# Reshaping a helical minibinder against an acyl-CoA thioesterase

The target, an acyl-CoA thioesterase from Alphaproteobacteria: MFTTCRTVRIEWGDCDPAGIVFYPRYFEMFDHSTVLLIEQALGMRKHKIYEHYGSGGWPSVETQAHFHLPIRFGDDVEIETAITTLGRSSFSLQHRLTLDGALAVEANETRVWVVRDPSRPYGLRAQAMPEDVVAHFSGR

The starting minibinder, 87 residues long: SRLEELLEEFERRFRRLLDSVDDDTDLFEIFQEFQRMVNELMREVFGDDGDDDDDDDKVEVFAALRESNDELIEALERLMERRRRNQ

Predicted complex (target, then binder):
């Protein structure tokens, strides 16, 4: 299964007044890591993915996180993101955020490959992932 | 309908959660509780088995919860800003 890793410097805007990461910022970091993973797996930028596949994106439909260590302003963390499960239209990911090799945050999420569909209440419809997307997500 | 009942219960729990937020509130605990509420709702509506057949409906239900998510984030940001001014 496809995996990426990146280093993130924790900035003031990520933190509460005590200098500890404001909780929703973790999910913004994980969403960004998901986009980067998909871009690297498919070899193209997000807007090109939309054009090439007619994609409406990959909204999350399930998220769970476990927090082990606080993360503070100025920390350099590593975020490893991996696809863990492939379904027909859904795929699951795990994010592992580490500080100096120690696991600080672990998150799991499930996302759905969608296309635009104006007939749906929110304009999106689940679609089976294209075969080449599945191949790339599997690590070929 | 069962979905409407579950969403009404979610909304009541959400309002209680927001009302519990004060200057001493632990931001971790509040957001974790919200995530548990969302995961519980999704389990009640769709079950535990991870069935792809429901993916359309899961996307729509999760989208319907986005307003509550955005409202929570805004409330926590206002609390964070008050704490900055007072410290």
């Amino acid at each position: 299964m496809f995996t990426t890793c990146r280093t993130v410097r924790i900035e003031w805007g990520d933190c509460d007044p005590a200098g500890i990461v404001f909780y929703p910022r973790y999910f913004e970091m994980f969403d960004h890591s998901t986009v980067l993973l998909i871009e690297q797996a498919l070899g193209m930028r997000k807007h090109k993915i939309y054009e090439h596949y007619g994609s409406g994106g990959w909204p999350s439909v399930e998220t769970q996180a476990h927090f082990h260590l606080p993360i503070r302003f100025g920390d350099d963390v590593e975020i490893e993101t991996a696809i863990t499960t492939l379904g027909r239209s859904s795929f699951s990911l795990q994010h592992r955020l580490t500080l100096d090799g120690a696991l600080a945050v672990e998150a799991n999420e499930t996302r759905v490959w969608v296309v635009r569909d104006p007939s749906r209440p929110y304009g999106l419809r689940a679609q089976a992932m294209p075969e080449d997307v599945v191949a790339h997500f599997s690590g070929r | 309908s069962r979905l409407e009942e579950l969403l009404e219960e979610f909304e009541r729990r959400f309002r209680r959660l927001l009302d519990s937020v004060d200057d001493d509130t632990d931001l971790f605990e509040i957001f974790q509780e919200f995530q548990r509420m969302v995961n519980e709702l999704m389990r009640e509506v769709f079950g535990d088995d991870g069935d792809d057949d429901d993916d359309d409906d899961k996307v729509e239900v999760f989208a319907a919860l986005r307003e509550s998510n955005d409202e929570l984030i805004e409330a926590l940001e206002r609390l964070m800003e008050r704490r900055r001014r007072n410290q």

The binder's second and third helices lie across the site. At one end is an aromatic patch formed by target Phe22, Tyr23, Phe27 and Phe67. At the other, target Val61 and Val112 present a greasy strand surface, flanked by loops bearing Arg88 and Arg120. All structures are computed, and each binding outcome comes from a prediction of interface quality, not a measurement.

Mutations are always in the binder. Each candidate is compared with its parent, the best design up to that point.

## Asp52 to alanine, Glu77 to proline

Alanine in place of Asp52, with proline in place of Glu77, brings a large predicted loss, and the starting design remains the parent. No reliable pose emerges. Asp52 normally hydrogen-bonds to target Ser90 and the Arg88 backbone, while Glu77 pairs with target Arg25. Both carboxylates vanish, and proline may also disrupt the third helix.

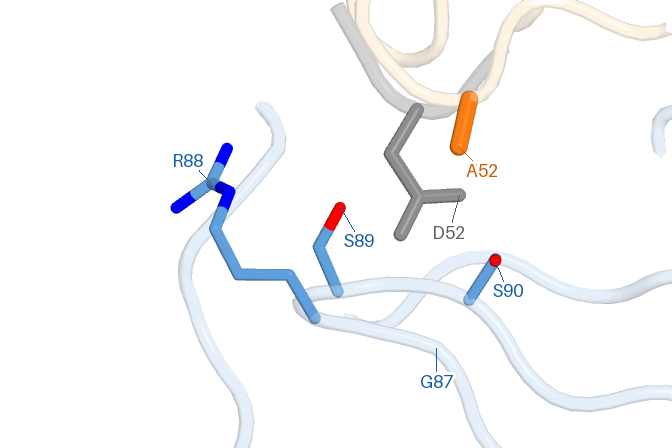
Alanine in place of Asp52 beside target Gly87 to Ser90, with the old side chain gray, the new orange and target residues blue. Only one of the repeated predictions is pictured each time, with dashes for its possible hydrogen bonds; the text goes by what most predictions agree on, which may be fewer bonds.

## Asp56 to asparagine

With asparagine in place of Asp56, predicted affinity rises, and the mutation is kept. The amide preserves a hydrogen bond to the target's Ala126 backbone, while its packing shifts from Arg120 to Arg125. Removing a charge from this very acidic stretch of the third helix may ease internal repulsion.

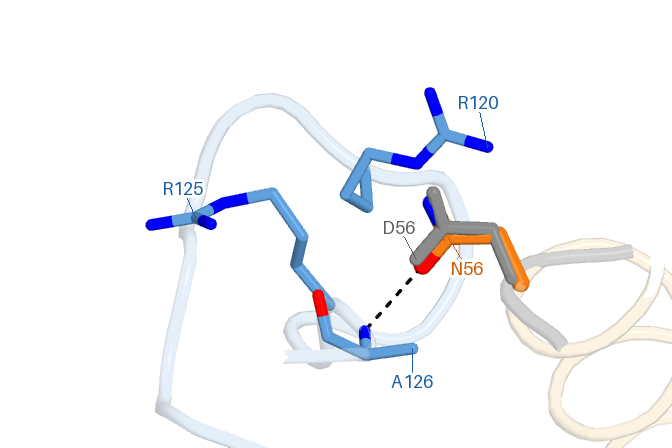
Asparagine in place of Asp56, with target Arg120, Arg125 and Ala126.

## Val59 to isoleucine, Glu60 to aspartate

Isoleucine in place of Val59 and aspartate in place of Glu60 give a predicted gain, and both carry forward. The larger residue 59 keeps target Val112 and Val114 and trades Pro59 for Ala126. The shorter acid retains its salt bridge to target Arg120, which now also engages binder Asn56 and Asp57. Either mutation could be responsible.

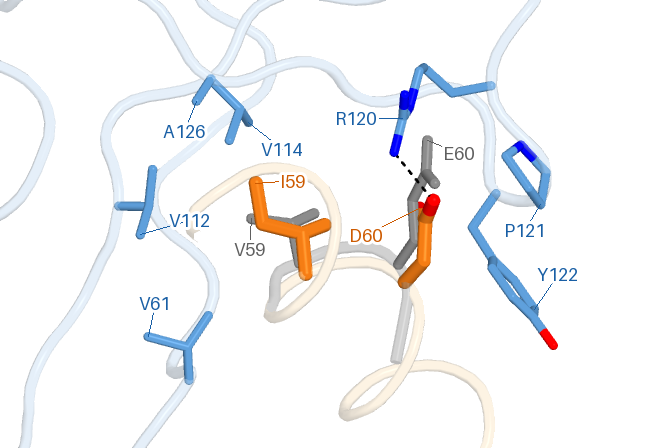
Isoleucine in place of Val59 and aspartate in place of Glu60, near target Val112, Val114, Arg120 and Tyr122.

## Gln32 to leucine, Asp52 to histidine

The modelled interface deteriorates with leucine in place of Gln32 and histidine in place of Asp52, so the parent stands. Neither holds a lasting contact, whereas Gln32 rests against target Tyr23 and Asp52 bonds to the Arg88 backbone. Histidine is probably a poor substitute for a carboxylate facing backbone amides.

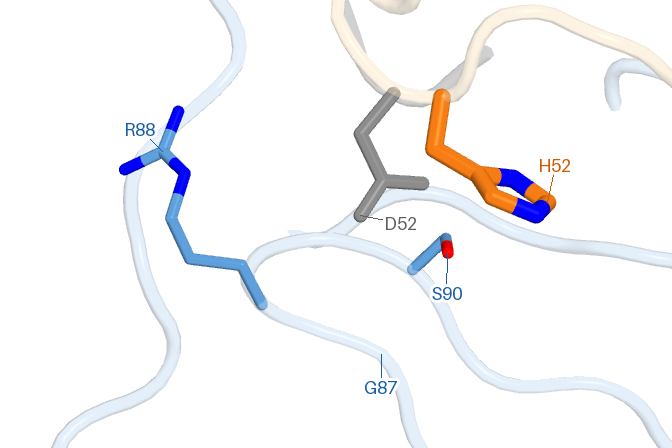
Histidine in place of Asp52, with target Gly87, Arg88 and Ser90.

## Phe28 to leucine

Leucine in place of Phe28 is predicted to be advantageous and enters the parent. It meets target Tyr23 and Phe67, just as the ring does. The smaller side chain may let its neighbors settle: binder Phe31 gains target Phe67 and Leu76 gains Tyr23, although Phe31 leaves Pro24 and Gln32 leaves Tyr23.

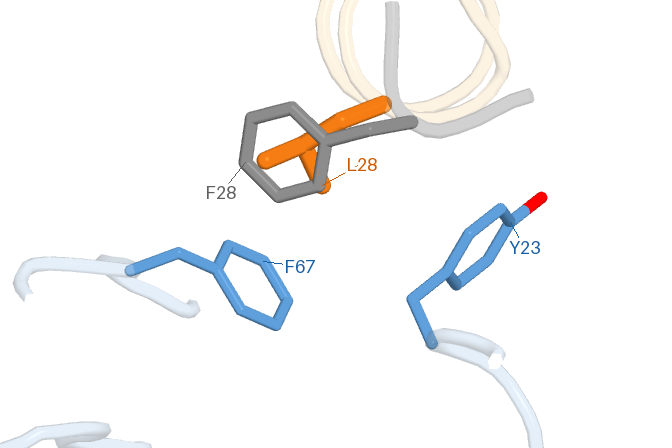
Leucine in place of Phe28, against target Tyr23 and Phe67.

## Leu27 to phenylalanine, Phe31 to tryptophan

Combining phenylalanine in place of Leu27 with tryptophan in place of Phe31 lowers predicted affinity, and neither is retained. Residue 27 adds target Asp16 to its Phe22 contact. The tryptophan, however, keeps only the target's Phe27, giving up Tyr23 and Phe67, and binder Leu76 also loses Tyr23.

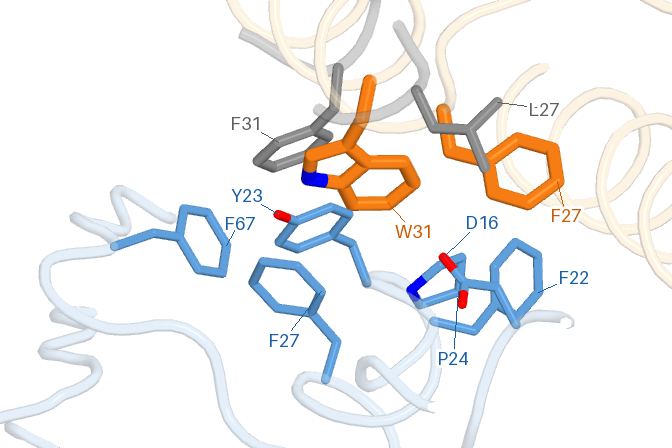
Tryptophan in place of Phe31 and phenylalanine in place of Leu27, among target Phe22, Tyr23, Phe27 and Phe67.

## Phe31 to tryptophan

On its own, tryptophan in place of Phe31 gives a predicted loss and is dropped. The indole touches target Tyr23, Pro24 and Phe27 but misses Phe67, while binder Leu27 and Leu76 lose target Phe22 and Tyr23, respectively. The ring seems too bulky to sit here without disturbing its neighbors.

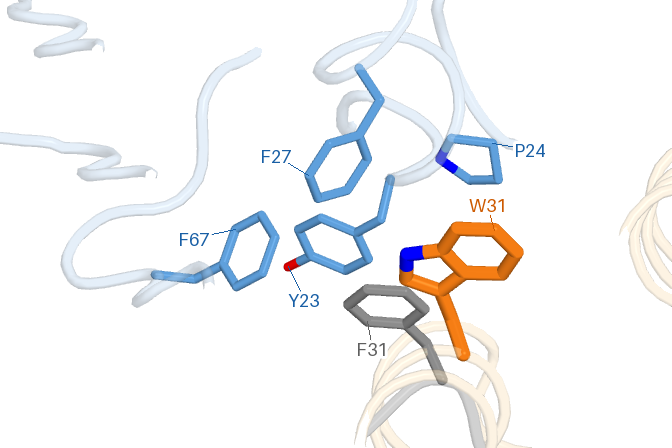
Tryptophan in place of Phe31, with target Tyr23, Pro24, Phe27 and Phe67.

## Asn56 to phenylalanine, Ala63 to glutamate

Phenylalanine in place of Asn56, together with glutamate in place of Ala63, is predicted to be severely damaging, and the parent is unchanged. The candidate cannot be placed with confidence. A phenyl ring cannot reproduce the asparagine's hydrogen bond to the target's Ala126 backbone, and glutamate puts a charge where alanine meets target Tyr122. Either might be costly.

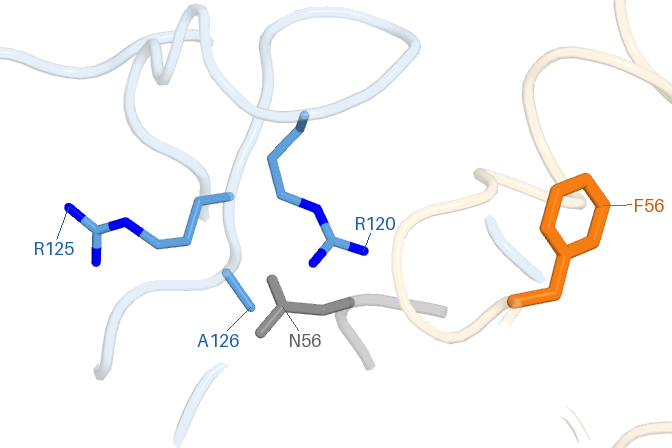
Phenylalanine in place of Asn56, overlaid on the parent's pose beside target Arg120, Arg125 and Ala126.

## Leu28 to arginine, Gln35 to serine

With arginine in place of Leu28 and serine in place of Gln35, predicted affinity falls steeply, and both are discarded. Arginine keeps target Tyr23 and Phe67, even hydrogen-bonding to the tyrosine, but brings charge into an aromatic patch. Serine appears too short to replace glutamine's packing on target Gln64 and its bond to the Ala65 backbone. Binder Phe31 also loses target Phe67.

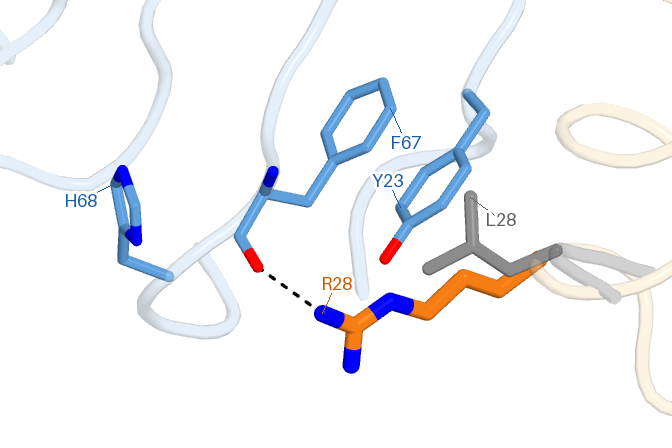
Arginine in place of Leu28, with target Tyr23, Phe67 and His68.

## Gln35 to leucine, Asn39 to serine

Leucine in place of Gln35 and serine in place of Asn39 produce a predicted loss, leaving the parent as it is. Leucine finds the target's Phe27 but cannot bond to the Ala65 backbone, and serine forfeits asparagine's hydrogen bond to target Gln64. The second helix thus lets go of this strand at both positions.

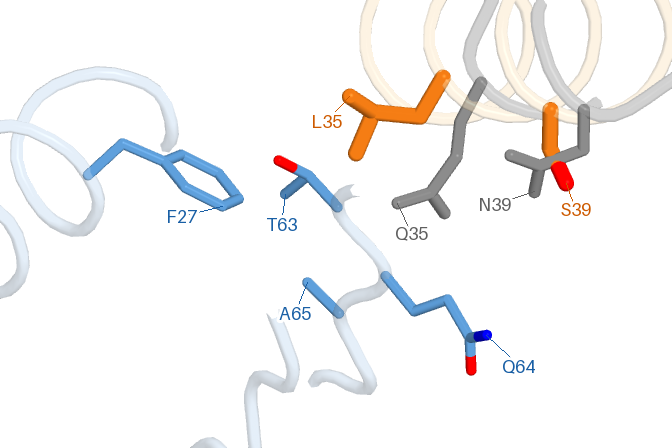
Leucine in place of Gln35 and serine in place of Asn39, with target Phe27, Thr63, Gln64 and Ala65.

## Leu27 to phenylalanine, Asp52 to glutamate

The modelled interface improves with phenylalanine in place of Leu27 and glutamate in place of Asp52, and this becomes the parent. The new ring spans target Tyr23 as well as Phe22. Glutamate keeps the backbone bonds to target Arg88 and Ser89 and reaches the Ser90 backbone, suggesting that the loop suits a longer acid. The credit cannot be divided.

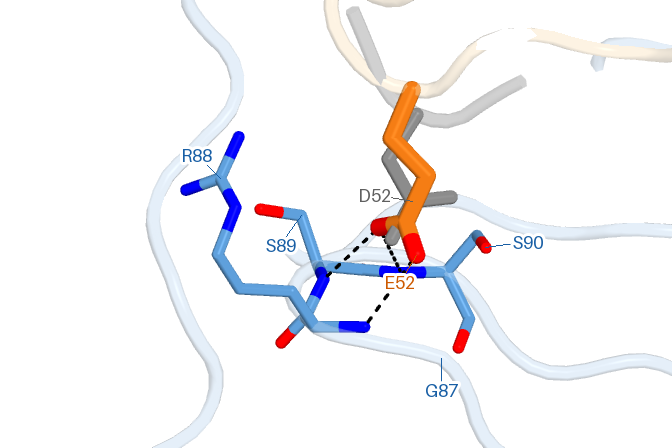
Glutamate in place of Asp52, at target Gly87, Arg88, Ser89 and Ser90.

## Phe31 to tryptophan, Met80 to serine

A large predicted loss follows from tryptophan in place of Phe31 plus serine in place of Met80, and the parent stays. Residue 31 loses target Tyr23, Ala65 and Phe67, and binder Gln35 comes off its strand. Serine only grazes target Asp16 and Pro17, which methionine covers along with Phe22, so it may compound the tryptophan's cost.

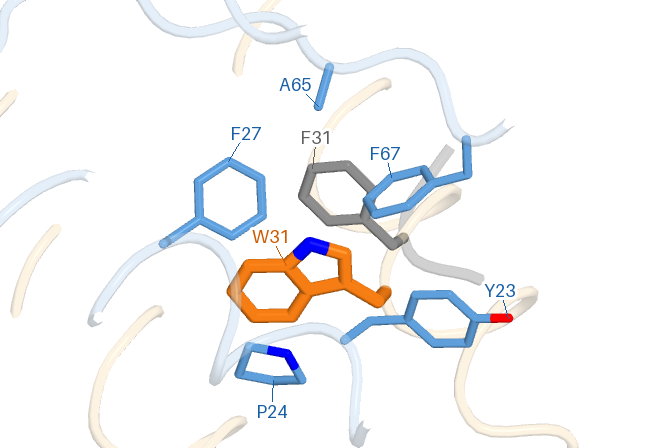
Tryptophan in place of Phe31, with target Tyr23, Pro24, Phe27, Ala65 and Phe67.

## Ala63 to histidine

Histidine in place of Ala63 is predicted to be tolerated, with essentially no change, and is not adopted. Both side chains lie against target Tyr122. There seems to be room for a ring, but it finds no new partner.

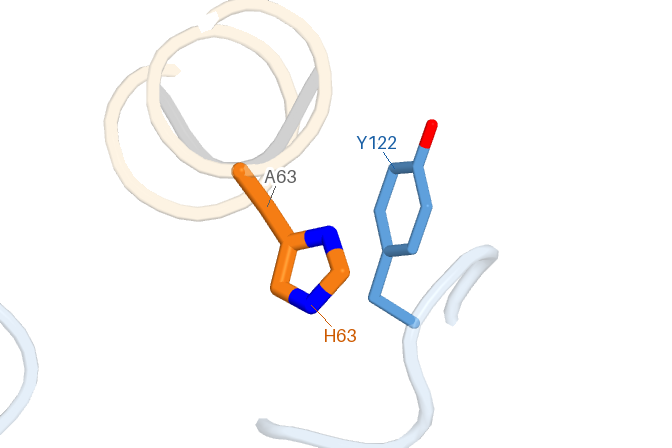
Histidine in place of Ala63, beside target Tyr122.

## Asp55 to serine, Ile59 to valine

Predicted affinity falls with serine in place of Asp55 and valine in place of Ile59, so neither goes forward. Serine keeps target Val112 and adds a hydrogen bond to Ser89. Valine holds Val112 but loses Val114 and Ala126, perhaps underfilling the space, and binder Glu52 loses its bond to the target's Arg88 backbone.

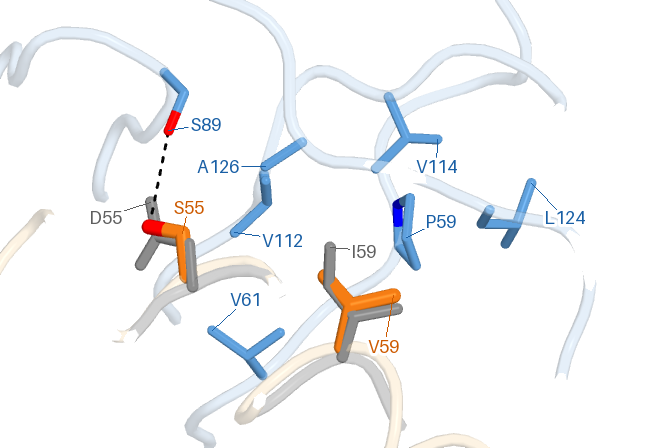
Valine in place of Ile59 and serine in place of Asp55, near target Ser89, Val112, Val114 and Ala126.

## Ile59 to phenylalanine, Ile73 to leucine

With phenylalanine in place of Ile59 and leucine in place of Ile73, the modelled interface deteriorates sharply, and the parent is retained. Residue 73 still touches target Pro24, but the ring abandons target Val112, Val114 and Ala126 for Pro59 and Leu124. Farther off, binder Phe31 and Gln35 lose packing, hinting that the bulk shifts the whole binder.

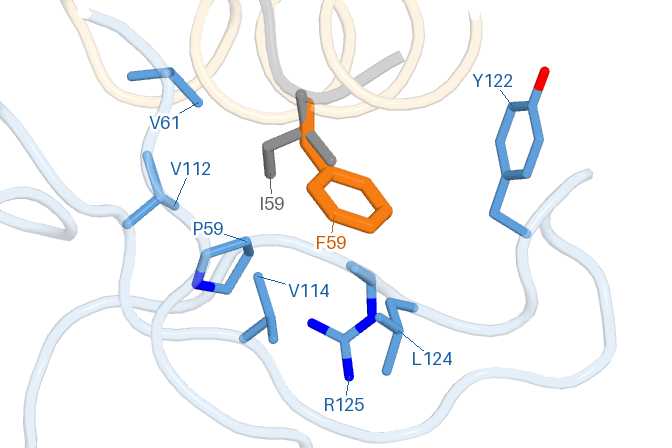
Phenylalanine in place of Ile59, among target Pro59, Val112, Val114 and Leu124.

## Asn39 to leucine, Ala63 to histidine

Leucine in place of Asn39, with histidine in place of Ala63, yields a predicted gain, and both are kept. In this parent Asn39 merely brushes target Thr63, whereas leucine packs against Gln64. Histidine again lies on target Tyr122. Since it makes no difference alone, the leucine is the likelier source of the gain.

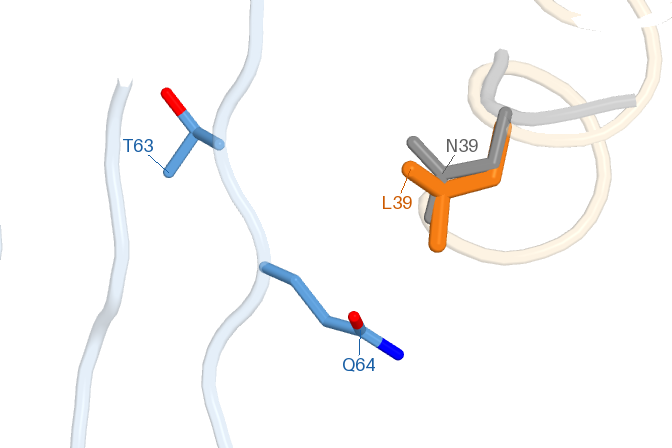
Leucine in place of Asn39, with target Thr63 and Gln64.

## The resulting design

That candidate is the best overall, with a confidently modelled interface and a large predicted gain over the start.

Its sequence: SRLEELLEEFERRFRRLLDSVDDDTDFLEIFQEFQRMVLELMREVFGDDGDEDDDNDKIDVFHALRESNDELIEALERLMERRRRNQ

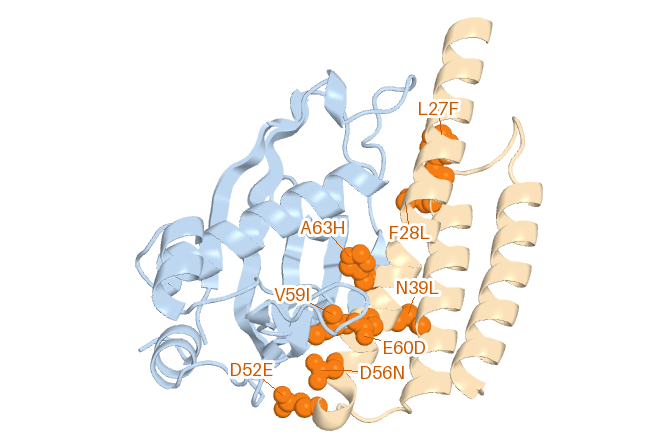
The final complex, target pale blue and binder pale orange, with side chains that differ from the start as orange spheres.

## What the target wants

At the target's aromatic patch, the predictions favor hydrophobic side chains of well-matched size: phenylalanine at binder positions 27 and 31 and leucine at 28, with Leu76 and Met80 covering target Phe22. Along the adjoining strand they favor glutamine at 35, bonding to the target's Ala65 backbone, and leucine at 39 against Gln64.

At the other end, they favor an acid at binder position 52 for the target's Arg88 to Ser90 backbone, asparagine at 56 for the Ala126 backbone, and isoleucine at 59 against Val112. Binder Asp57 and Asp60 pair with target Arg120, while position 63 accepts alanine or histidine.

Tryptophan at 31 is the clearest thing to avoid. The predictions also disfavor phenylalanine at 56 or 59, arginine at 28, proline at 77, shortening Met80, and losing the acid at 52 or the amide at 35, though each of these appears only alongside a second mutation.